# Antibody Recognition of the Citrate Lyase Acyl Carrier Protein

The target is the bacterial citrate lyase acyl carrier protein. Its binding site centres on a glutamate-rich helix, bordered by hydrophobic residues of a neighbouring strand.

Target sequence: MNPSKMAVSGSLESSDVMVRVRPAEVLTLEIKSPVLEQYGEAIRETVAEVLADRGVTAAEIELIDRGALDCTIRARLQTALERSID

Starting antibody Fv: VH: QVQLVQSGAEVKKPGASVKVSCKAFGYIFNSPGNHWVRQAPGQGLEWVGWIFPKNGVANYAQKFQGRVTMTRDTSISTAYMELSRLRSDDTAVYYCARKLKKGSVRLIWGQGTMVTVSS VL: DIQMTQSPSSVSASVGDRVTIACRASESYDNYYNWYQQRPGKAPQLLIYAASNLASGVPSRFSGSGSGTDFTLTINSLQPEDFATYYCQQKGLLNQTFGGGTKLEIK

Computed backbone of the complex, before any changes:
């Protein structure tokens, strides 16, 4: 289910990720991460898995990563998406 | 040594369906993304869709929506693509492709399956 | 789905030439664009990922650039093994789109 309002989850603390989601006409992702070159593809895969599982086809997604584990990224994105539904 | 082996060539009449299989050897089947790509003779590459083997959720290119179904059987490490209501312009080589592991940028490709649709 | 327009559709060049291939996306939402090389009868092989990153084992004469909707592949000092068909690809989160291809032929 696509976002109906803006929502955030997480923080900018070390080992965390801040995830912002917004309603949009298309699906976009922006990732800011100190390890983007090394792990950007893995982060994109995690995002794709969560979006596919939840039936999200249109959203604007911003991730500001501070060294989060895969499980943390997944949890923050899931929470942001849940919060984005009325 | 990771390998994708596809089912053999198929000849079909217009209006029929075809189901192509892709079996993975030497690889954990549940990794993200099993892609299907086709190429008509002398033509370019066309992405058909992908399936997550872990949960069976699929996404298809808009052109194929309503005619393609992607499934998998995790017990035999096999992904499937079924294309229905075949037309002559569906004649193509159909490739499966997937990553070796999460985070890889390269795909490993199957050998391709020729599907010929002729009256 | 994003449409990818690739130009030229074919190019004739000589060994040692510099060749540039262009690709334009219909929308500018993602910068995850790949370039593939395909030799006759073979599966496509990745050259460039995420617009400008050279895949492992790919010669440095290949380079990619671009942002927004406009992307290019450049081959400096063409070699005999470079005569093939080249495809750009937009890799979205849930879908992908290939360009129409550019056939690079020996002059």

Antibody residues are marked HC (heavy chain) or LC (light chain) and numbered sequentially along each chain; unmarked residues belong to the target. Initially, the HC loops lie along the helix from Glu41 to Ala52, while the LC loops reach Glu41, Arg44 and the strand residues Leu27 and Leu29. All structures and binding outcomes here are computational predictions, not measurements. Each design is compared with its parent, the best design so far.

## 1. LC Glu27Pro and LC Leu93Phe

LC Glu27Pro changes a residue that grazes Val26, and LC Leu93Phe enlarges one resting against Leu27, Leu29 and Arg44. The pair is predicted to be severely damaging and is dropped. The proline makes no lasting contact, while the phenylalanine adds Val47. Elsewhere, HC Phe52 loses Ala52 and LC Leu94 loses Ala48, so extra bulk or a stiffer loop may disturb the fit.

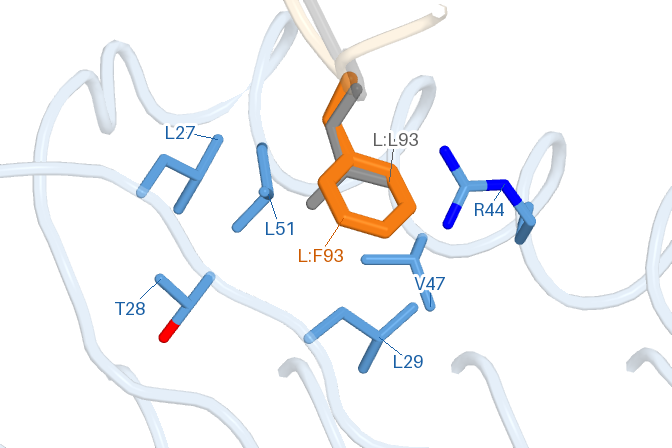
LC Leu93Phe, with the old side chain gray, the new one orange and target residues, including Leu27, Leu29 and Arg44, blue. The close-ups each come from a single predicted structure, whose polar contacts are dashed; the text goes by what most predictions agree on, which may be fewer bonds.

## 2. HC Lys99Arg

HC Lys99Arg alters a CDR-H3 residue that forms salt bridges with Glu41 and Glu45. By the model, this design is more likely to bind, and it becomes the parent. The arginine keeps only the Glu45 bridge but adds contact with Ala42. Its broad guanidinium group probably covers the helix better while preserving the positive charge.

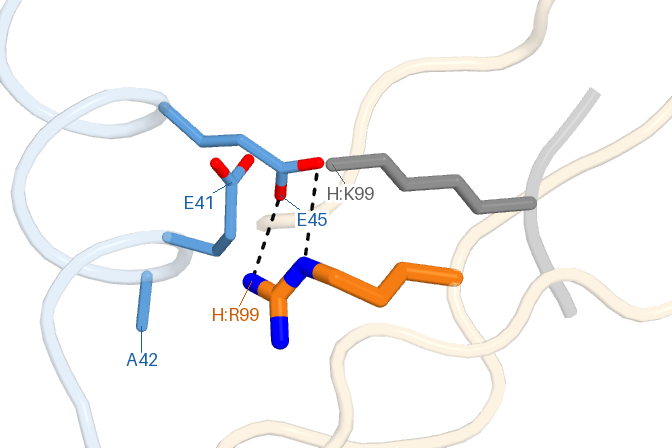
HC Lys99Arg beside Glu41, Ala42 and Glu45.

## 3. LC Tyr32Thr and LC Gly92Pro

LC Tyr32Thr removes a ring lying against Arg44, and LC Gly92Pro replaces a glycine that skims the same residue. Predicted binding becomes far less likely, and neither edit is kept. Neither new residue holds a contact, and LC Lys91 loses its backbone hydrogen bond to Arg44. Poorer enclosure of that arginine is a plausible cause.

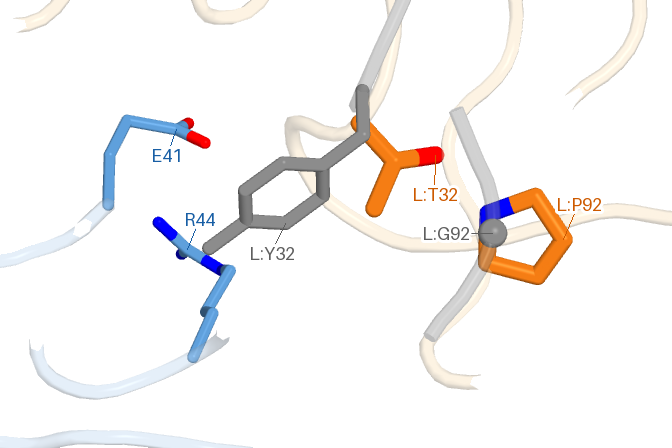
LC Tyr32Thr and LC Gly92Pro near Glu41 and Arg44.

## 4. HC Gly33His and LC Leu94Phe

HC Gly33His adds a side chain where glycine brushes Glu45, while LC Leu94Phe enlarges a residue touching Leu27, Ala48 and Ala52. The model finds the combination strongly damaging, so the parent stands. The histidine hydrogen-bonds to Glu45, and the phenylalanine trades Ala48 for Leu51. These contacts do not readily explain the decline.

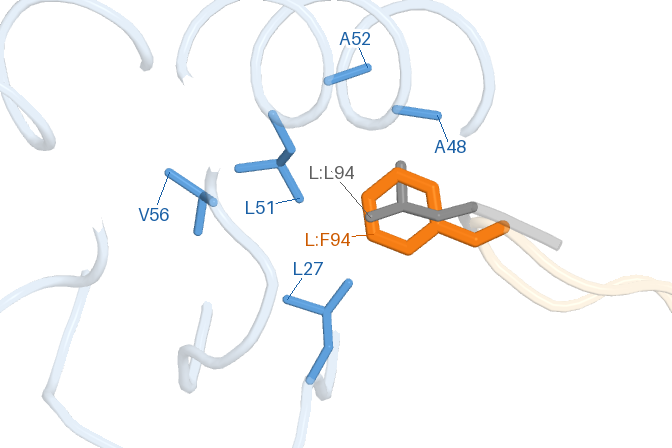
LC Leu94Phe among Leu27, Ala48, Leu51 and Ala52.

## 5. LC Tyr32Thr and LC Ala55Gln

LC Tyr32Thr again takes the ring from Arg44, now alongside LC Ala55Gln, which lies outside the interface. This design is modelled as less likely to bind and is set aside. The threonine hydrogen-bonds to Glu41, the glutamine stays clear of the target, and the bond from LC Lys91 to Arg44 again disappears. A small polar residue seems a poor substitute for the ring.

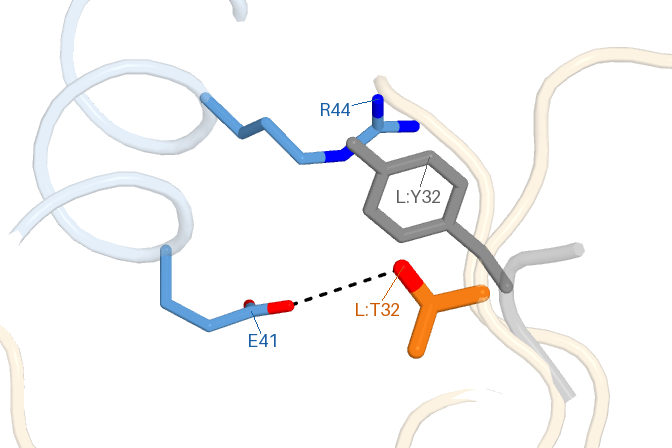
LC Tyr32Thr with Glu41 and Arg44.

## 6. HC Pro32Ala and HC Val57Thr

HC Pro32Ala trims a residue resting on Glu45, and HC Val57Thr introduces a hydroxyl where valine meets Ala52 and Asp53. The pair is predicted to be tolerated, without a gain, and is not adopted. The alanine only grazes Glu45 and the threonine keeps just Ala52, but a new backbone hydrogen bond from HC Gly33 to Glu45 may compensate.

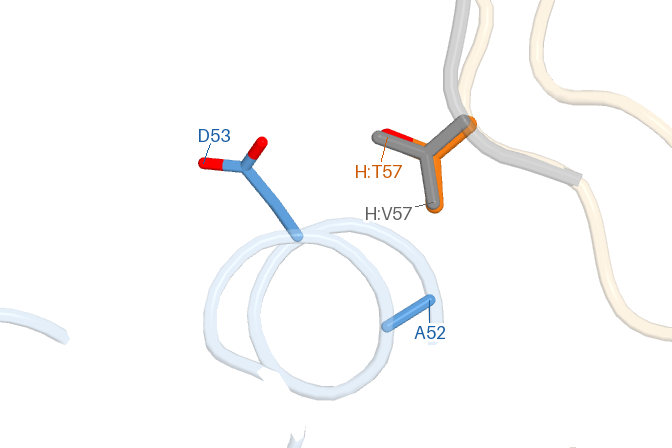
HC Val57Thr next to Ala52 and Asp53.

## 7. LC Leu93Asp

LC Leu93Asp places a charge where leucine contacts Leu27, Leu29 and Arg44. This single edit makes binding far less likely, by the model, and is rejected. The aspartate retains only a faint contact with Leu27. A short carboxylate, costly to remove from water, presumably cannot cover this hydrophobic patch.

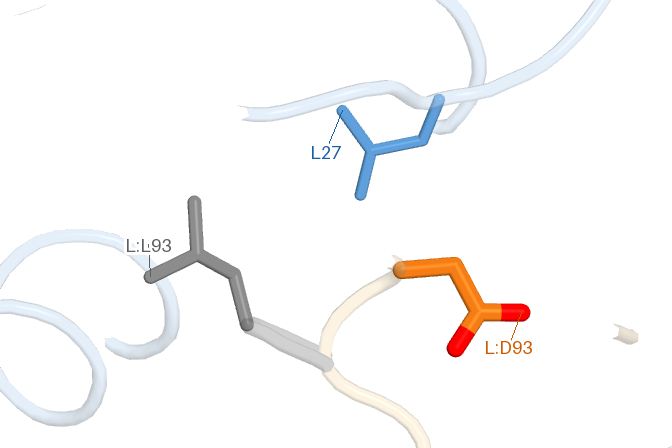
LC Leu93Asp near Leu27, with the parent overlaid on the new pose.

## 8. HC Phe52His and LC Tyr32Ser

HC Phe52His changes a ring spanning Ala48, Glu49 and Ala52, and LC Tyr32Ser removes the ring against Arg44. Together they are predicted to be highly damaging and are discarded. The histidine contacts only Glu49, with a hydrogen bond, while the serine scarcely reaches Glu41 and Arg44. Reduced packing by either chain could be responsible.

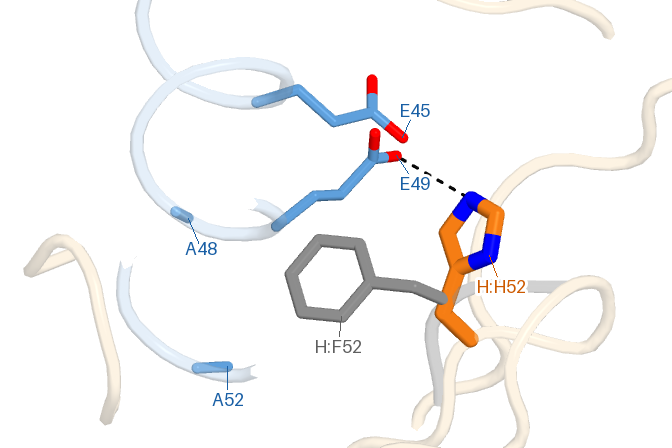
HC Phe52His facing Ala48, Glu49 and Ala52.

## 9. HC Phe52His and HC Lys102Pro

The same HC Phe52His edit accompanies HC Lys102Pro, which replaces a lysine that touches Tyr39 and forms a salt bridge with Asp70. The model makes binding much less likely, leaving the parent in place. The histidine rests on Glu49, and the proline has no stable contact. The lost bridge or a constrained CDR-H3 may contribute, though the edits are not separated.

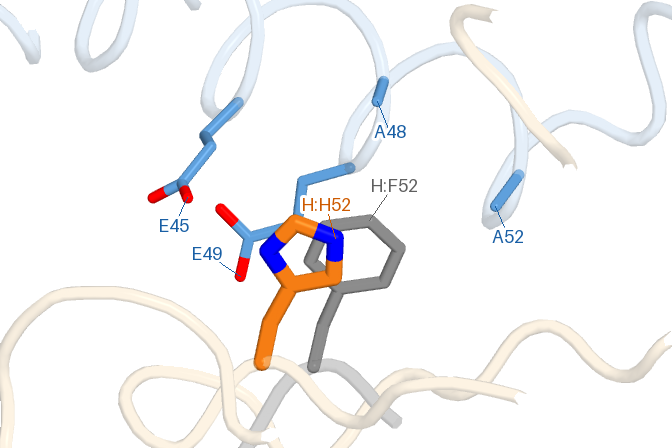
HC Phe52His alongside Glu45, Ala48, Glu49 and Ala52.

## 10. HC Val57Asn and HC Lys102Pro

HC Val57Asn alters the contact with Ala52 and Asp53, while HC Lys102Pro again removes the partner of Tyr39 and Asp70. The predicted damage is large, and both are dropped. The antibody shifts, with the asparagine bonding to the Ala52 backbone and the proline skimming Asp70 and Arg74. One or both original residues probably help to position the HC.

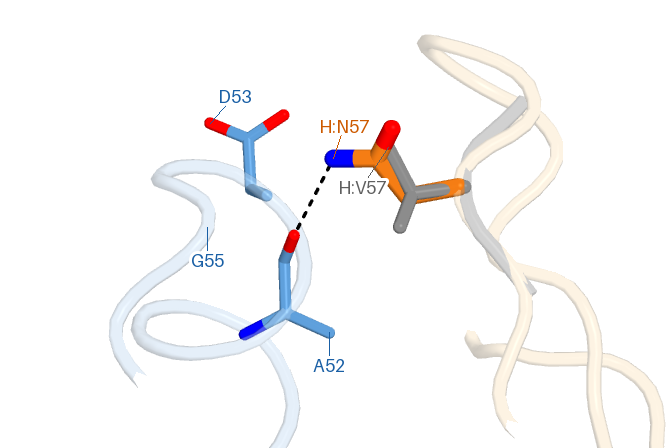
HC Val57Asn near Ala52 and Asp53, with the parent overlaid on the new pose.

## 11. HC Ser31Asn

HC Ser31Asn changes a residue in marginal contact with Glu45. The design is about as likely to bind, by the model, and the parent is retained. The asparagine makes no steady contact. Hydrogen bonds gained from HC Asn30 to Asp70 and from HC Gly33 to Glu45 may offset packing lost elsewhere.

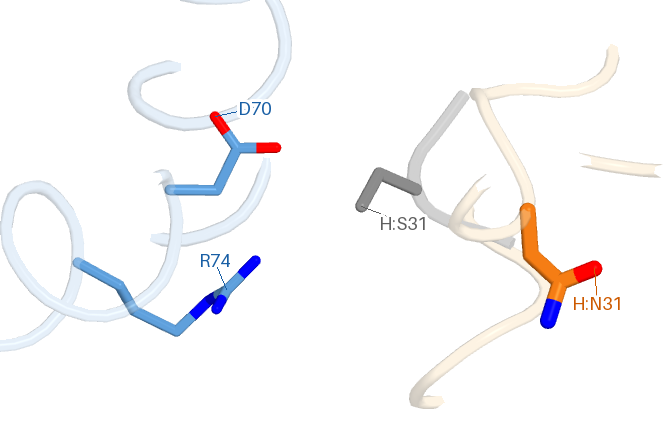
HC Ser31Asn shown with Asp70 and Arg74.

## 12. LC Asp30Asn

LC Asp30Asn neutralises a residue that forms a salt bridge with Arg44. The edit is predicted to be damaging and is not kept. The asparagine hardly touches Arg44. Because the two side chains are similar in size, the missing charge is the likely cause.

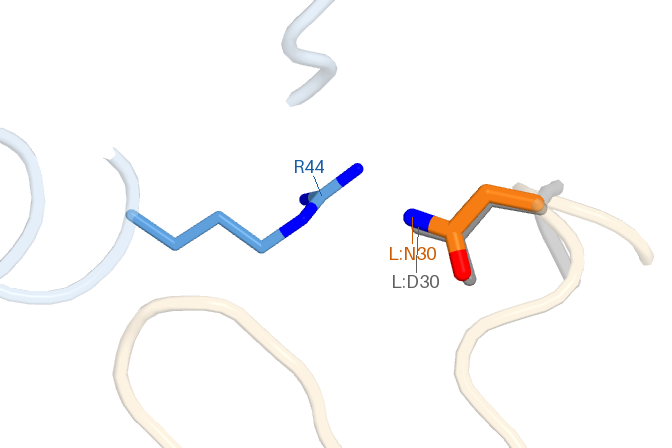
LC Asp30Asn beside Arg44.

## 13. HC Pro32Ala and HC Gly33Leu

HC Pro32Ala and HC Gly33Leu change adjacent CDR-H1 residues, the first resting on Glu45 and the second brushing it. The pair is predicted to be advantageous and defines a new parent. The alanine makes little contact, but the leucine lies against Glu45 and forms a backbone hydrogen bond to it. HC Trp50 gains Glu49 and Ala52, while HC Phe52 releases Ala48 and Ala52. Fuller coverage of Glu45 may explain the gain, although the leucine is not tested alone.

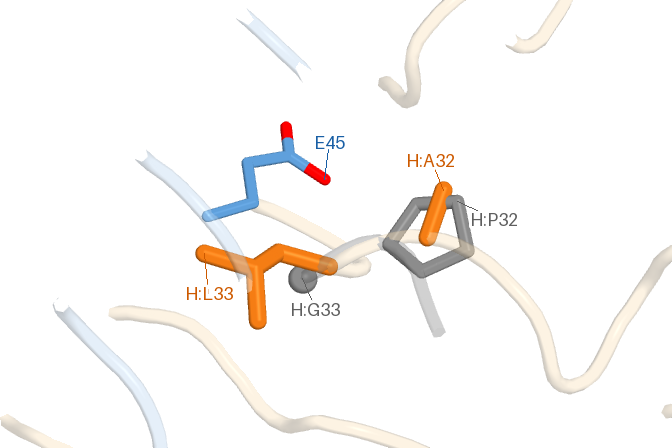
HC Pro32Ala and HC Gly33Leu at Glu45.

## 14. HC Leu33Asp

HC Leu33Asp replaces the leucine now seated against Glu45. Modelled binding becomes less likely, so the leucine stays. Both its packing and the backbone hydrogen bond are lost, and the aspartate sits close to Glu45, where the like charges probably repel.

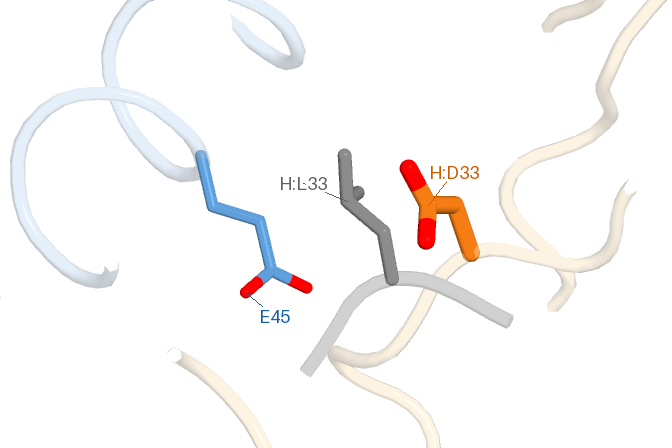
HC Leu33Asp opposite Glu45.

## 15. HC Val57Leu and LC Tyr29Phe

HC Val57Leu lengthens a residue touching Glu49, Ala52 and Asp53, and LC Tyr29Phe removes the hydroxyl from a ring on Val26. This design is far less likely to bind, by the model, and is rejected. The leucine keeps only Ala52, the phenylalanine leaves Val26, and the antibody moves, separating HC Leu33 from Glu45. Even conservative edits can apparently unseat this interface.

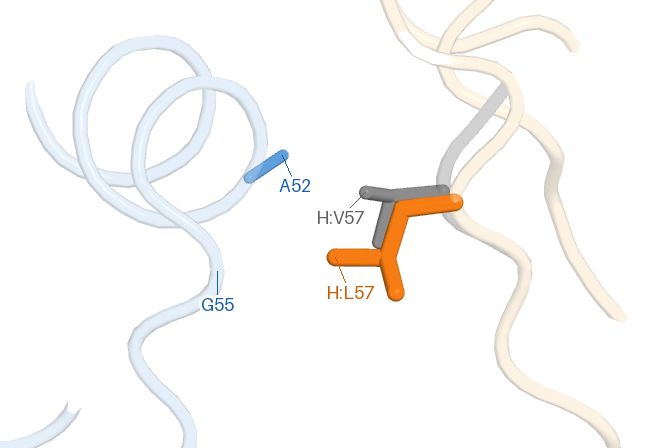
HC Val57Leu near Ala52 and Gly55, with the parent overlaid on the new pose.

## 16. HC Val57Tyr and LC Tyr32Leu

HC Val57Tyr puts a ring where valine meets Glu49, Ala52 and Asp53, while LC Tyr32Leu replaces the ring on Arg44. Severe damage is predicted, and the parent remains. The leucine still touches Arg44, but the tyrosine keeps only Ala52, and a shifted pose again parts HC Leu33 from Glu45. The recurrence suggests limited room at HC position 57.

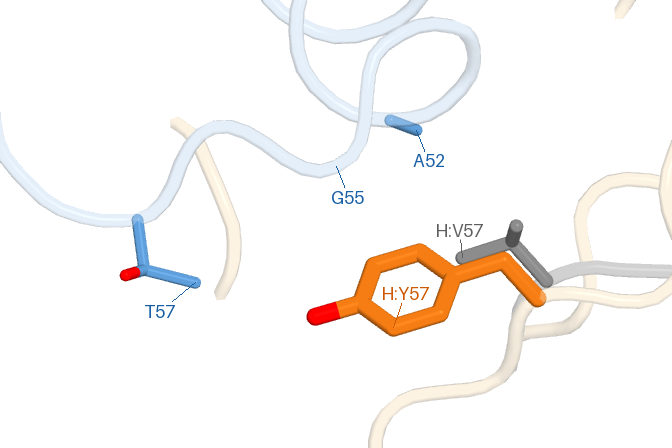
HC Val57Tyr near Ala52, Gly55 and Thr57, with the parent overlaid on the new pose.

## 17. HC Phe52His and HC Asn55Ser

HC Phe52His changes a ring now touching only Glu49, and HC Asn55Ser shortens a residue hydrogen-bonded to that glutamate. The model finds this design more likely to bind, and it becomes the parent. Both contacts persist, so they leave the gain unexplained. A polar ring may suit Glu49 now that HC Trp50 covers Ala48 and Ala52; designs 8 and 9 carry the histidine on an earlier parent and with different accompanying edits.

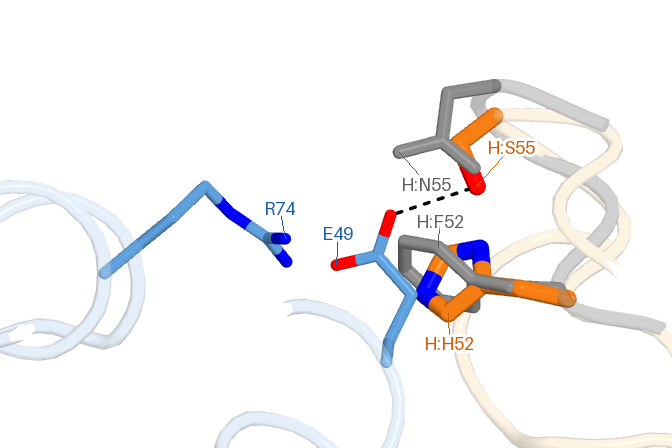
HC Phe52His and HC Asn55Ser with Glu49 and Arg74.

## 18. HC Val57Asn and LC Tyr32Thr

HC Val57Asn replaces the valine on Glu49, Ala52 and Asp53, and LC Tyr32Thr removes a tyrosine that contacts Arg44 and now hydrogen-bonds to Glu41. The edits are predicted to be damaging and are not retained. The asparagine bonds to Glu49 and Asp53 but loses Ala52, while the threonine merely grazes Arg44. The new hydrogen bonds apparently fail to repay the lost packing.

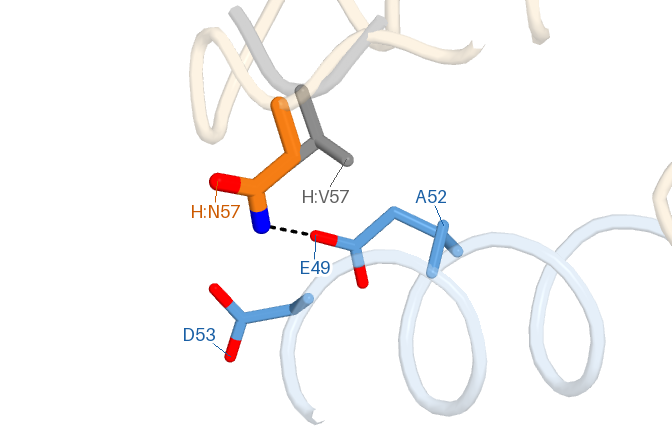
HC Val57Asn among Glu49, Ala52 and Asp53.

## What the target wants from a binder

Design 17 is the best overall and is predicted to be far more likely to bind than the starting antibody. It carries HC Pro32Ala, HC Gly33Leu, HC Phe52His, HC Asn55Ser and HC Lys99Arg, with the LC unchanged.

Final sequence: VH: QVQLVQSGAEVKKPGASVKVSCKAFGYIFNSALNHWVRQAPGQGLEWVGWIHPKSGVANYAQKFQGRVTMTRDTSISTAYMELSRLRSDDTAVYYCARRLKKGSVRLIWGQGTMVTVSS VL: DIQMTQSPSSVSASVGDRVTIACRASESYDNYYNWYQQRPGKAPQLLIYAASNLASGVPSRFSGSGSGTDFTLTINSLQPEDFATYYCQQKGLLNQTFGGGTKLEIK

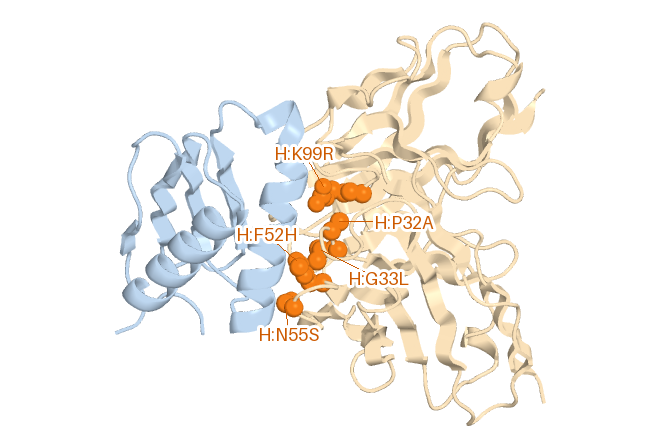
The final complex, with the target pale blue, the antibody pale orange and side chains that differ from the start as orange spheres.

Along the acidic helix, the predictions favor positive charge combined with close packing. HC Arg99 pairs with Glu45, and HC Leu33, introduced with HC Ala32, lies against the same glutamate. HC His52 and HC Ser55 jointly offer Glu49 polar partners, while HC Trp50 and the compact HC Val57 cover the surface around Ala52.

Toward the strand, the predictions favor the original LC: hydrophobic LC Leu93 and LC Leu94 against Leu27, acidic LC Asp30 near Arg44, and aromatic LC Tyr32 with basic LC Lys91 around Glu41 and Arg44.

Single edits argue against aspartate at HC position 33 or LC position 93, and against neutralising LC Asp30. Paired edits argue, less conclusively, against replacing LC Tyr32, enlarging HC Val57 or the two LC leucines, and introducing proline into the contact loops. Added hydrogen bonds alone do not ensure a better prediction, particularly when existing packing is lost.